Side-chain requirements of a minibinder against a MobA/VirD2-like nuclease domain

The surface that the binder covers consists of one exposed helix and the loops beside it. The helix is acidic at one end and hydrophobic at the other, and the loops add aromatic, polar and further acidic side chains. This surface belongs to a bacterial MobA/VirD2-like nuclease domain-containing protein, and the binder is a helical miniprotein of 90 residues. All structures here are modelled, and every effect on binding is predicted rather than measured.

Target sequence: MPIIKAISGKSPIRTVLTRVMDKRKTSENLLSGWNCTPFTVKDEMEVTKRLWGKNGGRTYKHFIQSFAKDENISPEQAHQIAYQLAEALPEWADFEVLIATHTDTEYLHTHFIVNSVSYVDGHKLQQSRDELQNMKDQSDHLYREMMVNQ

Starting binder: NEEENARESAKILREGAVLLPKAERLVGEWLEKLEKAGGEELERANKNYFRALEVLIVTRFARGKPSLPVNQSWFKAAKETAVELEAALQ

The two are predicted to dock like this:
């Protein structure tokens, strides 16, 4: 079963997006956008914040989905699970999310960088303890579904 | 009223389906111009690249919640901006 971790980072959002999109760690087919386009995502997330007038405070949320070394899963399958997870979370429905699957370590893992400002109405992302538990439950569910269809 | 809002929402969904790929193209074309620009042309290309991104973002969220009156207003403005950006490309 994959593990979900929340990362408490203080780096500017552009710096984090640049790091997670590093071509040494990922590739074009392992970069996706939920409600955004990876190629222009740094500028898109900035435009969203400017459009709704919310440039201050926490500017993003950062999560990692990590698979164990002995998981029988390809990078493409891991990326598909990650995209389906973002798609399945009601709390992310109205937010831009960059999804980057990394293959540069012995543990296959996916980064989610979530804009803290909704592109739809400008509300700030709130994610409760119950919603975080639901994210973990959905991650397990999607993993089991992928393994059944193998 | 509810009926008028529903008609406007349906219109945004139909017209947004056409505008979305146009906005994506405008972003790409103005980004290309920005990458090649120098001098006074650089400032103009940068402004229009960000205007194209605004059209794209507005199109996405107006289609996401088309019943909100502010989104209907912004969608109308985004359509007008797209026409201007297209014309400016030549």
């Amino acid at each position: 079963m994959p593990i979900i971790k929340a990362i408490s980072g203080k780096s500017p959002i552009r710096t984090v997006l640049t790091r997670v999109m590093d071509k040494r760690k990922t590739s074009e087919n392992l970069l996706s956008g939920w409600n955004c386009t990876p190629f222009t995502v740094k500028d898109e997330m900035e435009v969203t914040k400017r459009l709704w007038g919310k440039n201050g405070g926490r500017t993003y949320k950062h999560f990692i989905q990590s698979f164990a070394k002995d998981e029988n899963i390809s990078p493409e399958q891991a990326h598909q699970i990650a995209y389906q997870l973002a798609e399945a979370l009601p709390e992310w429905a109205d937010f831009e999310v960059l999804i980057a699957t990394h293959t540069d370590t012995e543990y296959l893992h996916t980064h989610f960088i979530v804009n803290s400002v909704s592109y739809v109405d400008g509300h700030k992302l709130q994610q409760s303890r119950d919603e975080l538990q639901n994210m973990k439950d959905q991650s397990d569910h999607l993993y089991r579904e992928m393994m059944v269809n193998q | 009223n509810e009926e008028e809002n529903a008609r406007e929402s349906a219109k945004i969904l139909r017209e947004g389906a056409v505008l979305l790929p146009k906005a994506e193209r405008l972003v790409g074309e103005w980004l290309e111009k920005l990458e090649k620009a120098g001098g006074e042309e650089l400032e103009r290309a940068n402004k229009n690249y960000f205007r194209a991104l605004e059209v794209l973002i507005v199109t996405r969220f107006a289609r996401g919640k088309p019943s909100l009156p502010v989104n209907q207003s912004w969608f109308k403005a985004a359509k007008e901006t797209a026409v201007e950006l297209e014309a400016a490309l030549q």

The binder's second helix supplies most of the starting interface. Its Y49, F50, L53 and I57 lie along target residues D43, E44, V47 and L51, its R60 pairs with target E44, and its F61 rests against target W52, Y119 and V120. Around these, binder L31 meets target F39, binder K65 forms salt bridges with target D94 and D121, and binder W74 covers target L51 and W52. Each variant is made from, and compared with, the best design so far, called the working design.

The binder bearing V27A/V58I is predicted to outperform the starting design. In the first helix, alanine gives up a marginal contact with target T40, while in the second, isoleucine grazes target L51 much as valine does. Binder L53 gains contact with target T40, and binder W74 loses target W52. These small shifts single out neither substitution, and both enter the working design.

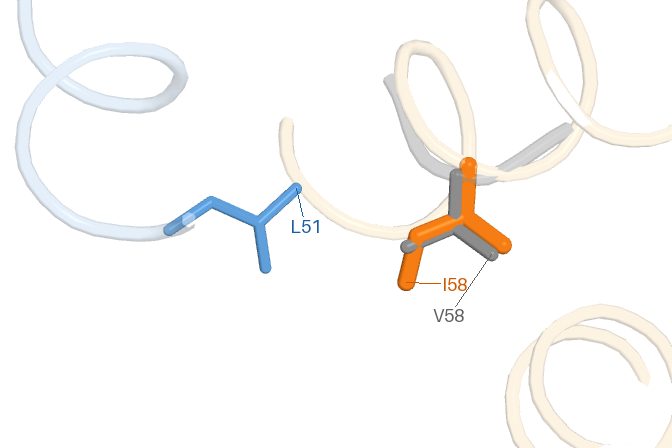
V58I beside target L51, with the old side chain in gray, the new one in orange and the target in blue. These views use one predicted model apiece and draw its polar contacts as dashes; the description keeps to bonds found in a majority of the models.

With I58R/R60T in place, the binder is expected to fall far short of the working design. No reliable bound arrangement emerges. Binder R60 ordinarily hydrogen-bonds to target T37 and the N35 backbone, lies against C36 and Y119, and pairs with E44. Threonine is probably too short to sustain this network, although the new charge near target L51 may also contribute.

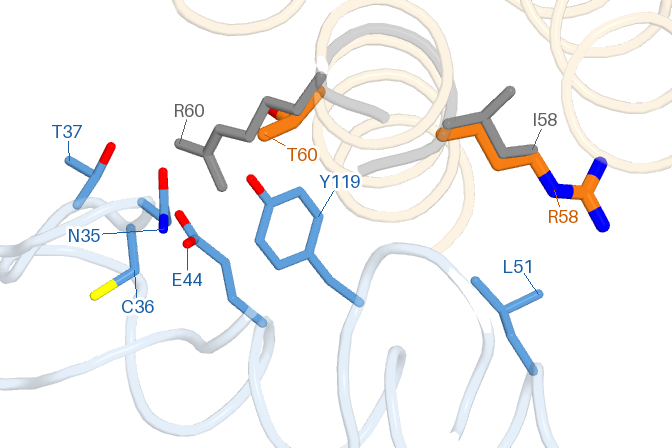
R60T and I58R with target N35, C36, T37, E44, L51 and Y119.

Grafting E24H/E54P onto the working design greatly loosens its predicted grip on the target. Histidine turns a faint contact with target T37 into a hydrogen bond, and proline retains the glutamate's contact with target V47, so these contacts do not explain the loss. A plausible cause is that proline, lacking a backbone amide hydrogen, destabilizes the main binding helix.

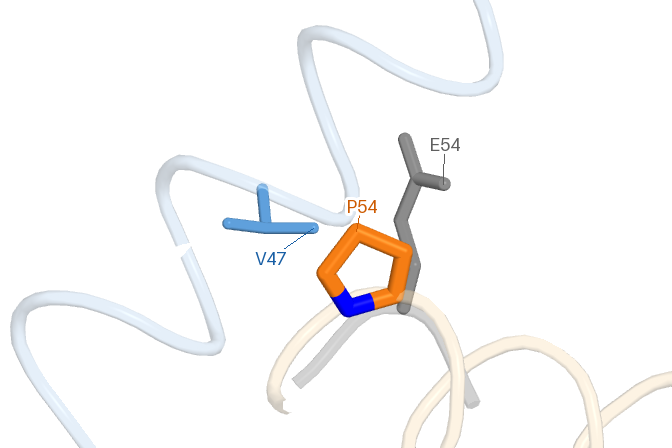
E54P next to target V47.

The I58S/R60L variant, modelled with the target, is seemingly a much weaker binder. It cannot be placed with confidence. Leucine offers neither the charge that R60 presents to target E44 nor its hydrogen bonds, and serine puts a small polar group near target L51. Either change could be responsible.

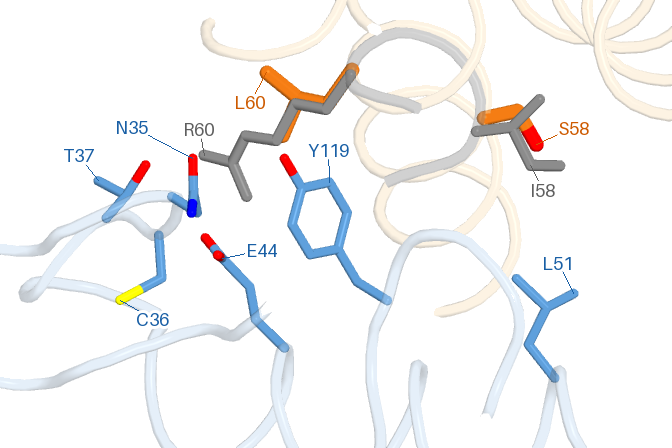
R60L and I58S, laid onto the earlier design's pose, with target N35, C36, T37, E44, L51 and Y119.

If Y49N/L56K is introduced, binding is predicted to be severely compromised. The position of the binder becomes uncertain. Asparagine removes a ring that lies on target T40 and D43 and hydrogen-bonds to the latter. Lysine replaces a leucine at the fringe of target T37 and E44, and any attraction to that glutamate appears insufficient to compensate.

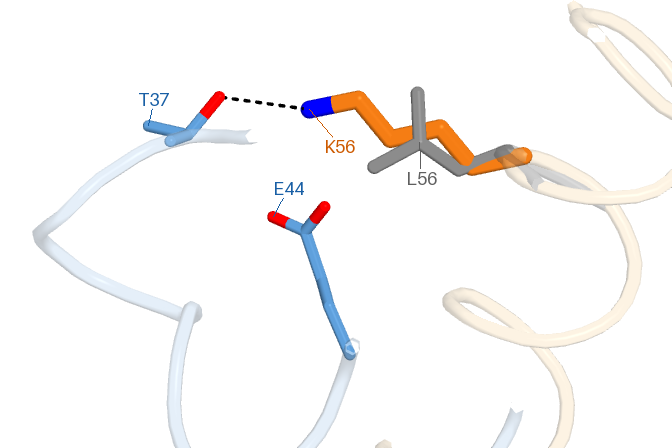
L56K near target T37 and E44.

Carrying Y49F/F61Y, the modelled complex appears far less stable than that of the working design. Although both changes are conservative, no dependable binding geometry remains. Binder position 49 loses the hydroxyl available to target D43, while position 61 gains one among target L51, W52, Y119 and V120. A lost hydrogen bond and a crowded polar group are both reasonable explanations.

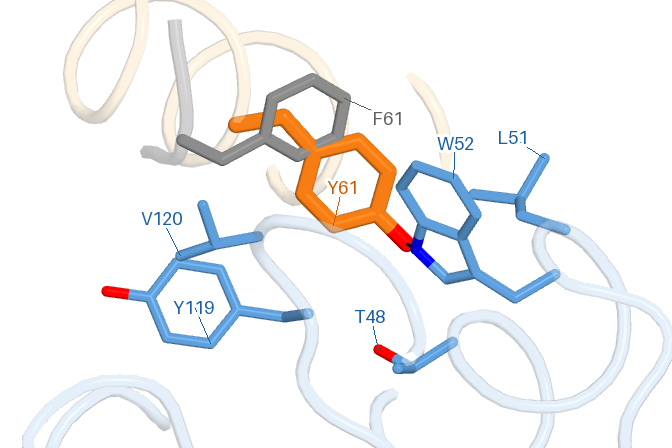
F61Y among target T48, L51, W52, Y119 and V120.

The binder bearing Y49H/E54M is computed to underperform the working design. Histidine still touches target D43 but loses the hydrogen bond and the contact with T40, which suggests that tyrosine's reach matters. Methionine only brushes target V47 and L51, where glutamate rests on V47. Contacts also shift elsewhere, with binder F50 leaving target D43 and binder W74 leaving target L51, despite gains at target T37 and E44.

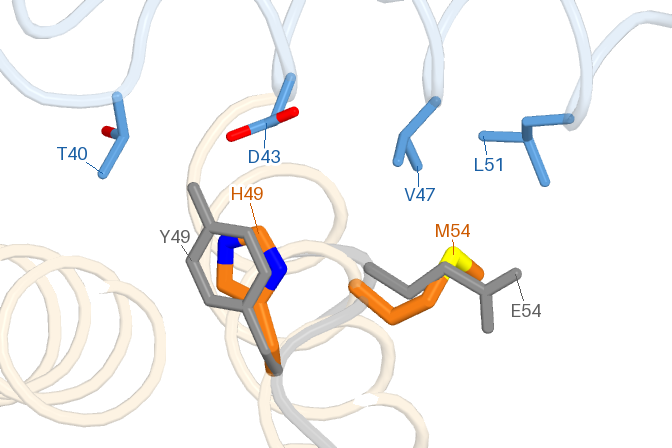
Y49H and E54M with target T40, D43, V47 and L51.

With I58M alone in place, the binder is predicted to perform far worse than the working design. Both side chains only skim target L51, so the contacts offer no explanation. The result does show that position 58 is sensitive, and the earlier losses involving both 58 and 60 therefore cannot be assigned to R60 alone.

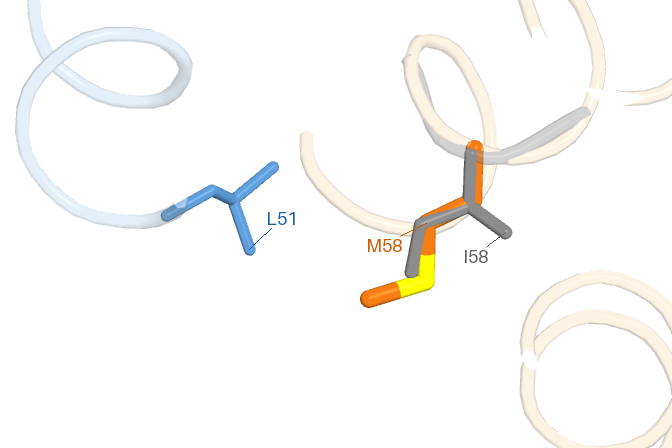
I58M beside target L51.

Adding G64V to the working design improves its predicted grip on the target. Glycine, at the end of the second helix, makes no lasting contact, whereas valine reaches target Y119 and V120. The gain belongs to this single substitution and probably comes from covering more of the hydrophobic loop surface. G64V is carried forward.

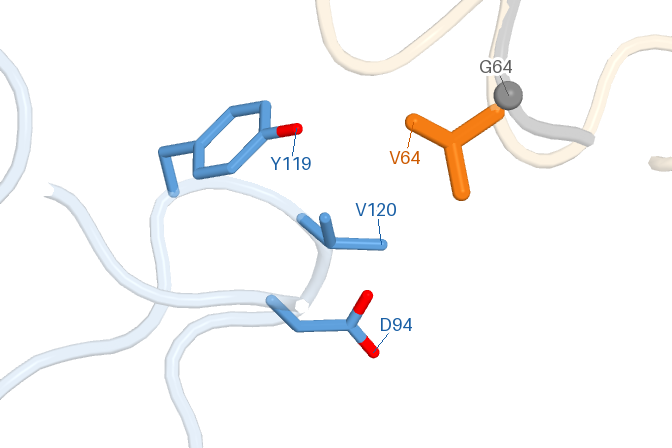
G64V with target D94, Y119 and V120.

The E24L/F61L variant, modelled in complex, seems to bind about as well as the working design. Binder L24 settles against target T37, which glutamate scarcely reaches. Binder L61 keeps target Y119 but gives up W52 and V120, while binder W74 regains target W52. An aromatic ring at 61 thus looks dispensable, at least in this pairing, but the variant is not retained.

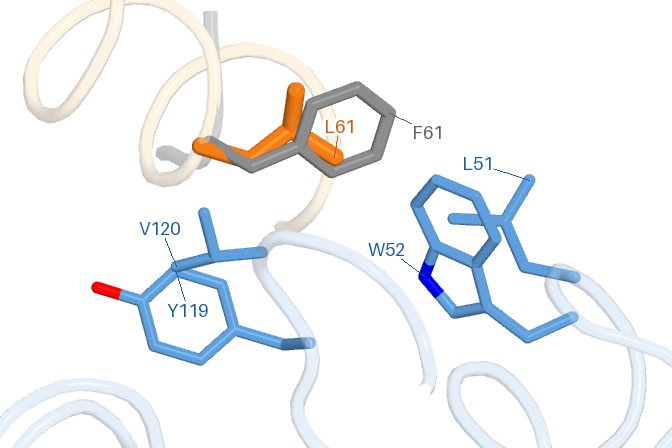
F61L among target L51, W52, Y119 and V120.

If E80V is introduced, binding is expected to be essentially untouched. Neither glutamate nor valine at this third-helix position makes a persistent contact with the target, which fits the neutral result. The working design keeps E80.

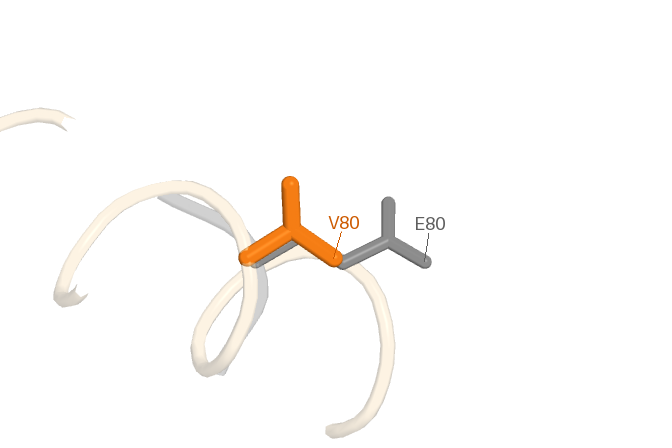
E80V, with no target residue close enough to be drawn.

Carrying L53I/R60M, the complex appears much less stable in the prediction. The binder has no well-defined placement. Methionine approaches arginine in length but cannot reproduce its polar bonds to target N35, T37 and E44. Isoleucine branches closer to the backbone than leucine and may fit poorly against target T40, D43 and V47. The two effects cannot be separated.

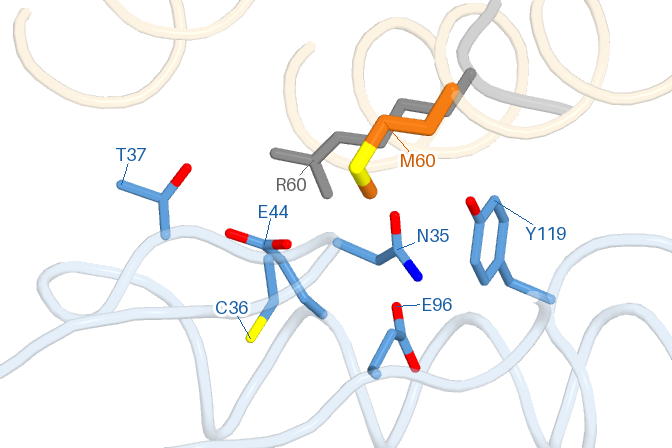
R60M with target N35, C36, T37, E44, E96 and Y119.

The binder bearing I57K/T59I is predicted to underperform the working design by a wide margin. Binder I57 sits against target E44, V47 and L51, whereas lysine forms salt bridges with target E44 and E96 and abandons the two hydrophobic partners. Position 59 has no steady partner in either form. The likelier reading is that new charge pairs do not repay lost nonpolar packing at the centre of the interface.

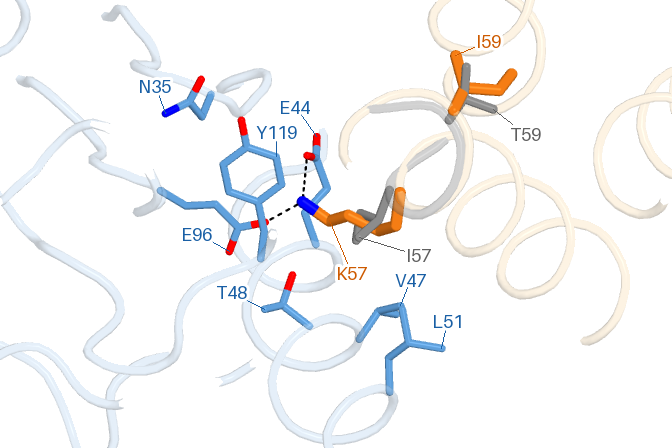
I57K and T59I with target N35, E44, V47, T48, L51, E96 and Y119.

With L53Y/E54M in place, predicted binding falls far below that of the working design. The model gives no trustworthy complex. Before the change, binder L53 nestles among target T40, D43 and V47, and binder E54 lies on target L51. Tyrosine may be too bulky for the leucine's site, although a cost from methionine is not excluded.

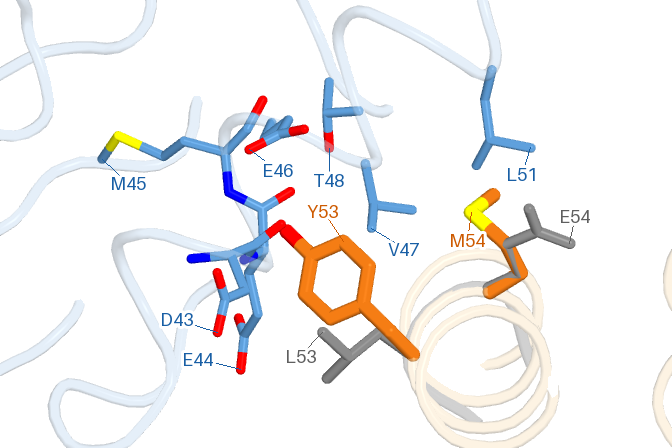
L53Y and E54M, laid onto the earlier design's pose, with target D43, E44, M45, E46, V47, T48 and L51.

Grafting L53H onto the working design sharply weakens its computed hold on the target. This substitution alone is enough to leave the binding mode unresolved. Taken with the isoleucine and tyrosine variants, it suggests that the site formed by target T40, D43 and V47 selects for leucine's shape as well as its hydrophobicity.

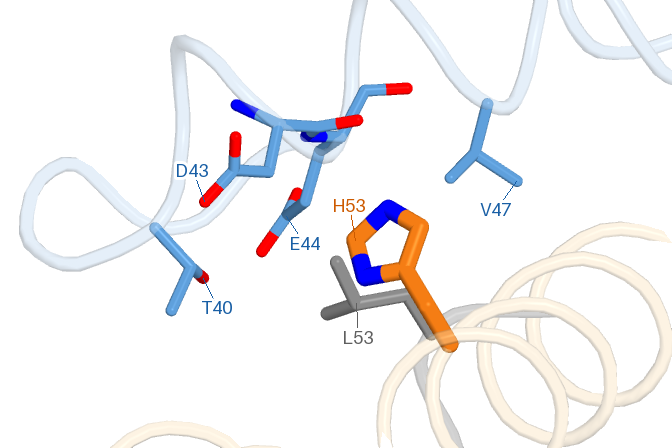
L53H, laid onto the earlier design's pose, with target T40, D43, E44 and V47.

The A27V/F61A variant, modelled in complex with the target, is seemingly a stronger binder than the working design. The restored V27 again grazes target T40, and A61 keeps target Y119 and V120 while releasing W52. Binder I58, L68 and V70 now pack against target L51, D121 and W52, respectively. Removing the ring may let these neighbours settle closer, although neither substitution is tested alone. Both are carried forward.

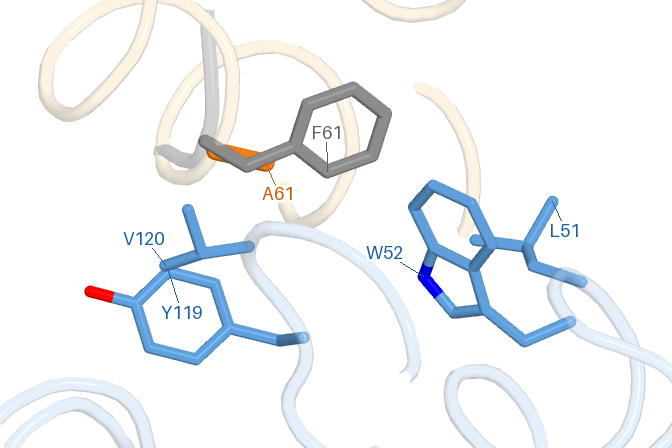
F61A among target L51, W52, Y119 and V120.

If E54K is introduced, predicted binding is about the same as for the working design. Lysine keeps the glutamate's contact with target L51 but not with V47, and binder I57 loses target L51. Tolerance of a charge reversal suggests that the charge at position 54 matters little. The substitution is not retained.

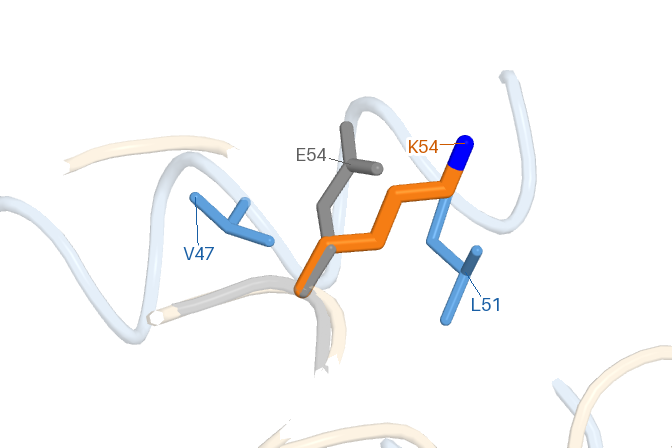
E54K beside target V47 and L51.

The best design overall is therefore the one produced by A27V/F61A. With position 27 back to valine, it differs from the start by V58I/F61A/G64V. It is predicted to bind far better than the starting binder, and its interface is modelled with confidence.

Final binder: NEEENARESAKILREGAVLLPKAERLVGEWLEKLEKAGGEELERANKNYFRALEVLIITRAARVKPSLPVNQSWFKAAKETAVELEAALQ

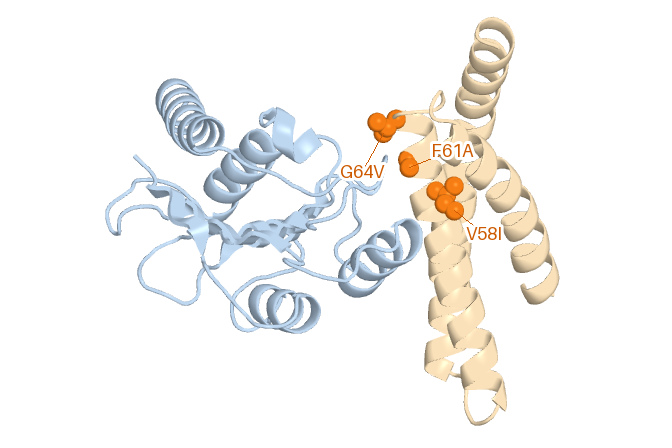
The whole final complex, with the target in pale blue, the binder in pale orange and the side chains that differ from the start as orange spheres.

The predictions favor a binder that lays a hydrophobic stripe along the target helix and secures it with polar bonds. Binder F50, L53 and I57 form that stripe over target D43, E44, V47 and L51, with leucine preferred at 53 and isoleucine at the adjoining position 58. At one end, a tyrosine at 49 hydrogen-bonds to target D43. Farther along, an arginine at 60 joins target N35, T37 and E44. The evidence for positions 49, 57 and 60 comes from paired substitutions and is correspondingly less direct.

At the target loop bearing Y119 and V120, the predictions favor compact nonpolar side chains, namely valine at binder position 64 and, in the company of V27, alanine at 61. The rim is completed by binder L31 on target F39, binder K65 and L68 at target D121, binder N71 bonding to the backbone of target V120, and binder V70 and W74 on target W52. Position 54 accepts either charge, and position 80 tolerates valine. The changes to avoid, on these predictions, are proline within the second helix, rings at 53, a charge at 57, methionine or polar residues at 58, and replacements that remove the polar bonds of Y49 or R60.